# Designing a minibinder against an NTF2 family protein

Our target is a nuclear transport factor 2 family protein from Gemmatimonadetes.

Target sequence: MRKFRVTLLLTAAILVAPAVADAQDDAEAGAVATVQALFDAMAARDGDAIRNLLTEGATFVATAETPDGVQVRESTGADFAASIGQPGPALLERMWDPHVMIEGPIAVVWTPYDFHVDGQFSHCGIDAVSLVHTSDGWKISSIAYTRETEDCEPSPLGPPPGD

Starting binder sequence: MEELREKIEEYRELDEEQAEKYEELEELVEELEEVVEYGLGTPEEREELIKEAKKVFYDIYMSQPLPEMAVVYILFKELVDRVRELR

This is the structural model for those sequences.
Amino acid sequence: MRKFRVTLLLTAAILVAPAVADAQDDAEAGAVATVQALFDAMAARDGDAIRNLLTEGATFVATAETPDGVQVRESTGADFAASIGQPGPALLERMWDPHVMIEGPIAVVWTPYDFHVDGQFSHCGIDAVSLVHTSDGWKISSIAYTRETEDCEPSPLGPPPGD
Amino acid sequence: MEELREKIEEYRELDEEQAEKYEELEELVEELEEVVEYGLGTPEEREELIKEAKKVFYDIYMSQPLPEMAVVYILFKELVDRVRELR
Repeated sequence: MRKFRVTLLLTAAILVAPAVADAQDDAEAGAVATVQALFDAMAARDGDAIRNLLTEGATFVATAETPDGVQVRESTGADFAASIGQPGPALLERMWDPHVMIEGPIAVVWTPYDFHVDGQFSHCGIDAVSLVHTSDGWKISSIAYTRETEDCEPSPLGPPPGD
Repeated sequence: MEELREKIEEYRELDEEQAEKYEELEELVEELEEVVEYGLGTPEEREELIKEAKKVFYDIYMSQPLPEMAVVYILFKELVDRVRELR
């Protein structure tokens, strides 16, 4: 009786990395949660919480289109945190359908937003949020945003809760 | 109340790009001060004036939220409360 040996060529399947996809989904969720935490800290007027979400040198750049061209107003994250940490009207910033781009320790969150002051609509626009991942988690390094008081599409979130 | 208008004027000088909005706010604040001093208007008229003043103030506030605006906000809120306390 001759022994028959068939050598099976085991081709290792190219590993699709589901763990990489899960880590990326967690990083995206973390970046978005950091932006949401900023909005929550603004609503609480918690200047220290705001500072803890920002890099030390964070910058804020507001833009608005006017008949005379684009207005640009720059401020620091430190001045923003100090301002919001003072007494003031109730603030509510909301986002929907954020777009996230991530590569390693950097992210960009691009999101439509609306803003209500003492329960009344104030403005809408786009937040372009740059983030870095530190040993303490995601921190916001800059926000560039548009500010529009007219021609805002209704938010898919509907009117804010209130009386 | 004189302090509120002085603060608005100081802030207007720092932000000339919004001078028309600051002037509008100063006029609305003066109207509210007259309401308090002389008891002017119906409750409905007073609330409409408050709403108009708040709209202008919040628009200015949101365009440049500086820490100095906290004093303006506190004084503005005190004025609104005094108008609402009228009979």

Every structure and binding effect here is a computational prediction, with no laboratory measurement behind it.

## 1. Q18->W and M62->E

We begin with two substitutions in the binder, Q18->W in a loop and M62->E in helix 3. The design ranks about the same as the starting sequence, which remains our point of comparison, the reference. The model cannot place either on the target with confidence, so we have no contacts to interpret.

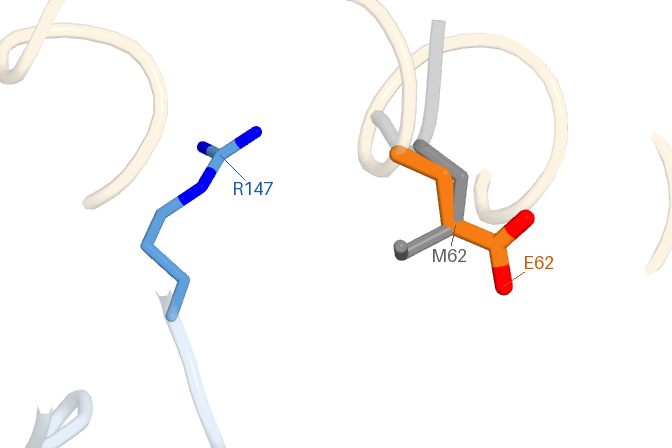
M62->E near target R147, with the old binder overlaid on the new pose, the old side chain gray, the new one orange and target residues blue. These views use one predicted model apiece and draw its polar contacts as dashes; the discussion ignores those that don't recur across predictions.

## 2. Q18->S and L66->N

Next come Q18->S and L66->N, both in binder loops, and the pair underperforms in silico. Position 18 gets smaller and position 66 turns polar, but with no dependable pose we cannot say whether either change matters at the interface.

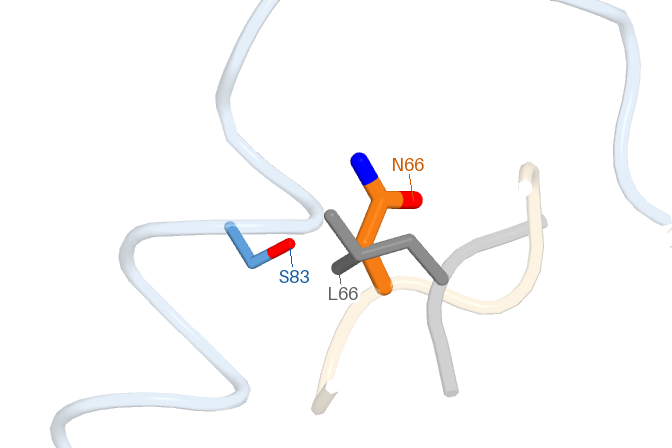
L66->N near target S83, with the old binder overlaid on the new pose.

## 3. Y58->L, D59->R and A70->T

This design combines Y58->L and D59->R in helix 3 with A70->T in helix 4, and it ranks worse. It removes an aromatic ring, reverses a charge and adds a branched side chain. The placement is still uncertain, so the cause stays open.

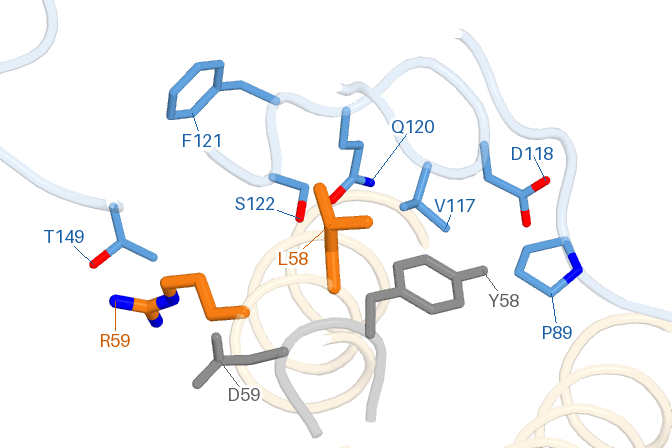
Y58->L and D59->R, with target residues including P89, V117 and D118.

## 4. Q64->F and Y73->S

What about Q64->F in helix 3 with Y73->S in helix 4? Together they are expected to hurt. The binder gains a ring in one place and loses one in another, and again there is no reliable complex to explain the result.

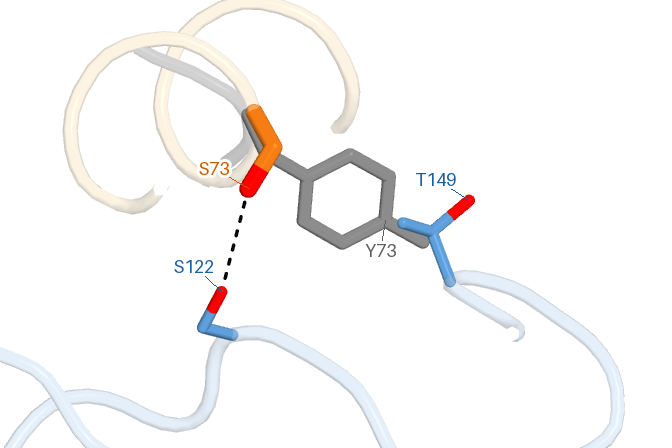
Y73->S near target S122 and T149, with the old binder overlaid on the new pose.

## 5. Y58->V, D59->E and I74->L

With Y58->V and D59->E in helix 3 and I74->L in helix 4, the design is less likely to bind, by the model. Losing the tyrosine is the biggest chemical change, but three substitutions and an unsettled pose let us blame none individually. We still have the starting sequence as the reference.

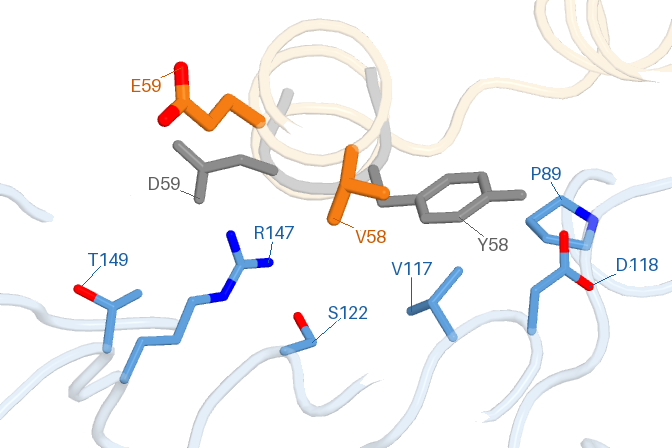
Y58->V and D59->E, with target residues including P89, V117, D118 and R147.

## 6. S63->W

Now take a single substitution in helix 3, S63->W. It outperforms the reference in silico, and we carry it forward.

For the first time we have a credible pose. The tryptophan lies against the target's strands, touching A62, A64, Q71, R73 and R147. Why might that suit it? Alanines leave room for a broad ring, and the long side chains of glutamine and arginine can lie along its faces. Serine offers very little surface, so we can infer that tryptophan supplies a missing anchor.

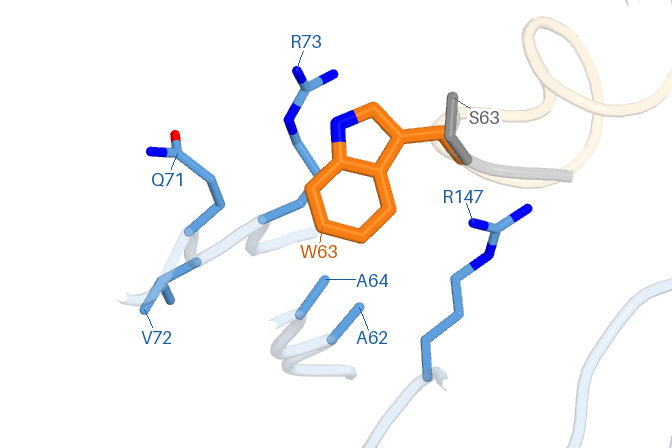
S63->W among target A62, A64, Q71, V72, R73 and R147.

## 7. Y73->W

Y73->W, in helix 4, is predicted to be tolerated, ranking about level with the reference. Tyrosine rests on the target loop formed by P87, G88 and P89, and tryptophan rests on the same three residues. Aromatic rings sit well against proline, and the larger ring apparently adds little. The reference keeps its tyrosine.

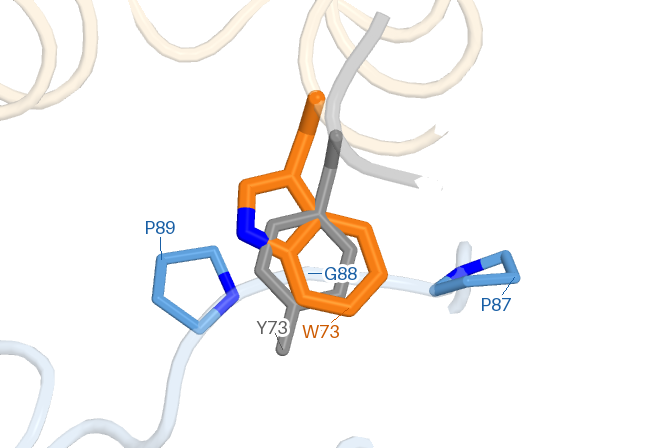
Y73->W beside target P87, G88 and P89.

## 8. Y58->K and W63->Y

Here we pair Y58->K with W63->Y in helix 3, and the design ranks far worse.

In the reference, binder Y58 presses against target P89, V117 and D118 and hydrogen-bonds to D118, while binder W63 covers the strand patch around A62 and A64. After the change, the model no longer finds a trustworthy pose. You might expect lysine to suit the acidic D118, but it has no ring, and the tyrosine at 63 is smaller than tryptophan. Either loss could be responsible.

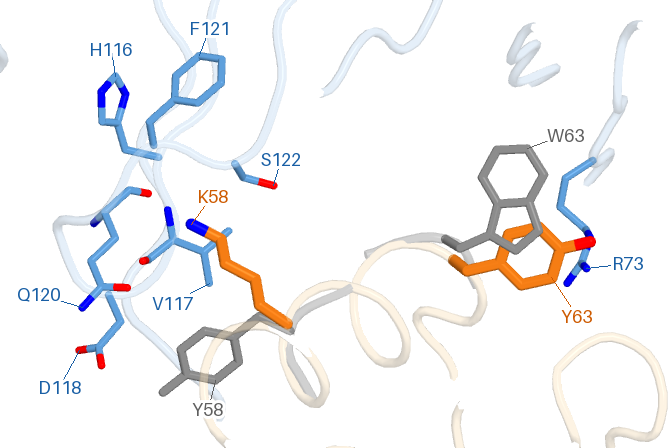
W63->Y and Y58->K overlaid on the earlier design's pose, with target residues including R73, V117 and D118.

## 9. P65->L and Y73->W

We now combine P65->L, in the loop after helix 3, with Y73->W. This is predicted to be advantageous, and both substitutions enter the reference.

The proline makes only a backbone hydrogen bond with target S83. Leucine keeps that bond and also reaches F80 and I84, two hydrophobic residues on a target helix. Binder position 73 stays on the same proline-rich loop. Elsewhere, binder W63 gains a backbone hydrogen bond with target R73, while binder Q64 and I74 stop packing against target R73 and P87, respectively.

Remember that Y73->W alone makes no clear difference. That points to the leucine, probably through its new hydrophobic contacts.

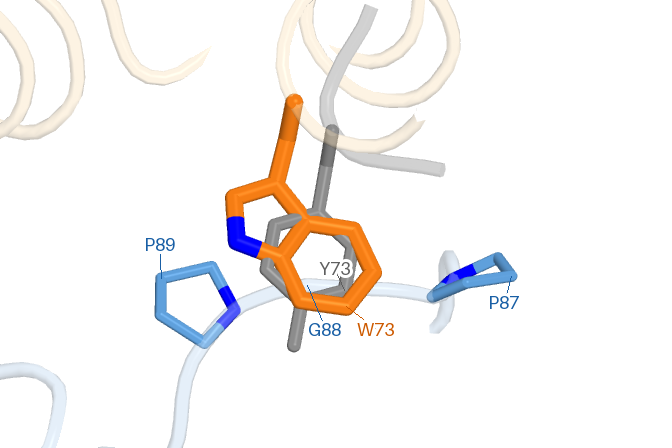
Y73->W with the target loop residues P87, G88 and P89.

## 10. Y58->N

On its own, Y58->N is expected to hurt. Of the tyrosine's target partners, asparagine holds on to V117 alone, losing P89 and both the packing and the hydrogen bond with D118. Asparagine can form hydrogen bonds, but it seems too short to span this site. We keep Y58.

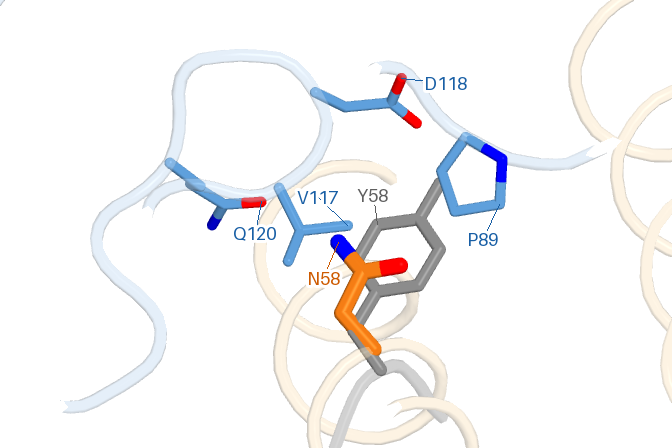
Y58->N with target P89, V117, D118 and Q120.

## 11. Q18->N and L66->S

Back in the binder's loops, Q18->N and L66->S give a design that is more likely to bind, by the model. It becomes the reference.

Q18 has no consistent target partner, and N18 only grazes Q71. L66 has a backbone hydrogen bond with target S83, whereas S66 just brushes that residue. These contacts do not explain the gain, and we cannot divide the credit between the two substitutions.

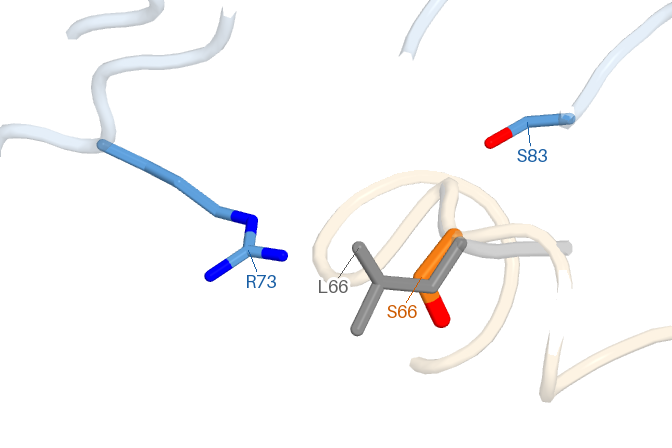
L66->S near target R73 and S83.

## 12. Y58->E

Y58->E, alone, is predicted to be severely damaging. The tyrosine's contacts with target P89, V117 and D118 give way to a complex the model cannot settle on. Like asparagine, glutamate lacks the ring, but it would also bring a negative charge close to D118. That repulsion may be why it fares worse.

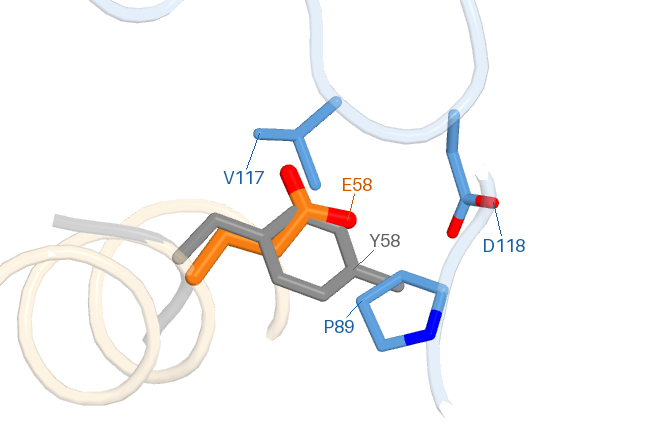
Y58->E with target P89, V117 and D118.

## 13. N18->D, Y58->T and Y61->F

Consider N18->D in the loop, together with Y58->T and Y61->F in helix 3. The design underperforms by a wide margin in silico.

In the reference, binder N18 skims target Q71, binder Y58 fills its usual site, and binder Y61 leans on target P89 and hydrogen-bonds to R45. The new design has no reliable pose. Threonine lacks the reach of Y58, and phenylalanine lacks the hydroxyl of Y61. The result fits what we have seen at position 58, but it does not separate the three effects.

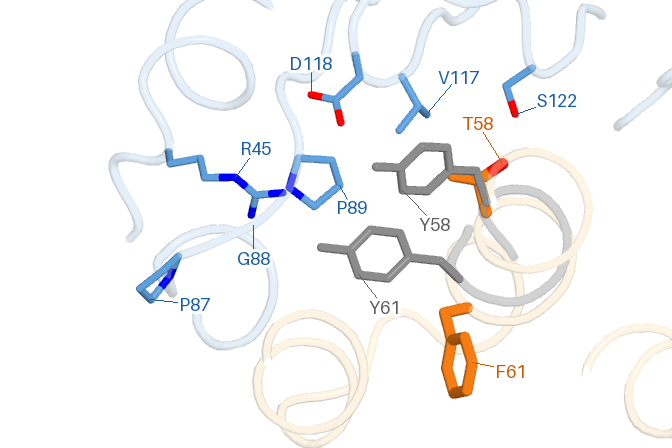
Y58->T and Y61->F, with target residues including R45, P89, V117 and D118.

## 14. M62->L, W63->F and W73->Y

This design makes M62->L and W63->F in helix 3 and W73->Y in helix 4. It ranks far worse, so the reference stands.

Leucine retains methionine's contacts with target F115 and V117 but loses H123. Tyrosine covers the same target loop as W73. The big change is at binder position 63: phenylalanine keeps its packing and backbone hydrogen bond with target R73, but gives up A62, A64, Q71, V72 and R147. Binder D59 also loses its backbone hydrogen bond with target R147. The smaller ring at 63 is the likeliest cause, although we never see it tested alone.

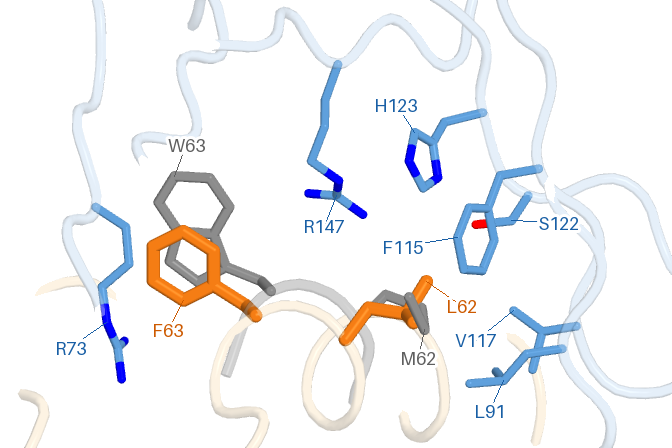
M62->L and W63->F, with target residues including R73, F115, V117, H123 and R147.

## 15. E17->D, M62->L and V71->G

Now M62->L comes with E17->D in a loop and V71->G in helix 4. The combination outperforms the reference in silico, and all three are kept.

Again, leucine sits on the hydrophobic target residues F115 and V117 and lets go of H123. Binder D17 touches target Q71 more lightly than E17, and neither valine nor glycine at binder position 71 makes steady contact. Binder K51 gains a backbone hydrogen bond with target Q120, and binder L65 now packs against S83. Meanwhile, binder Q64 and L65 lose their backbone hydrogen bonds with target R73 and S83, respectively.

This mixed exchange offers no clear explanation for the gain. It does show that L62 can be accommodated, which adds to our suspicion of W63->F in design 14.

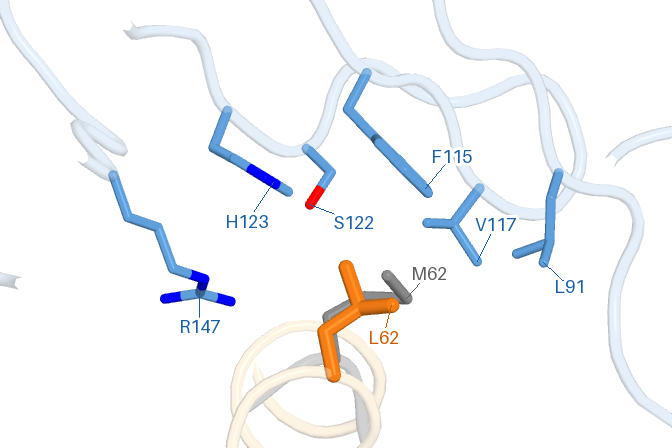
M62->L among target residues including F115, V117 and H123.

## What this target wants from a binder

Design 15 is the best overall. It ranks far better than the start and has a confidently predicted interface.

Final binder sequence: MEELREKIEEYRELDEDNAEKYEELEELVEELEEVVEYGLGTPEEREELIKEAKKVFYDIYLWQLSPEMAGVWILFKELVDRVRELR

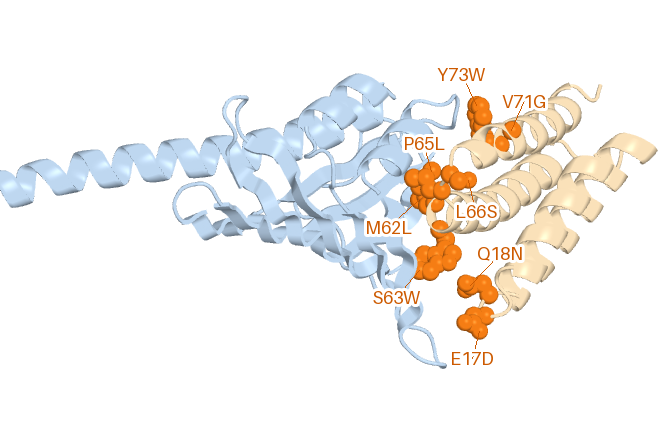
The whole final complex, with the target pale blue, the binder pale orange and side chains that differ from the start as orange spheres.

The predictions favor two aromatic anchors on binder helix 3. One is W63, spread across target A62, A64, Q71, R73 and R147. The other is Y58, whose ring meets target P89 and V117 and whose hydroxyl can bond to D118.

Around them, the model favors hydrophobic side chains: leucine at 65 against target F80 and I84, and leucine or methionine at 62 against F115 and V117. Binder position 73 takes tyrosine or tryptophan over the target's P87 to P89 loop, while binder P67 and A70 rest against target A82, S83 and Q86.

Polar partners complete the modelled interface. Binder K54 and D59 form salt bridges with target D118 and R147, and binder Y61 and N18 hydrogen-bond to target R45 and Q71, though none of these is tested alone.

What should we avoid? The predictions argue against replacing Y58, especially with an acidic residue. And, with the caution that the evidence comes from combined substitutions, they argue against trading W63 for a smaller ring.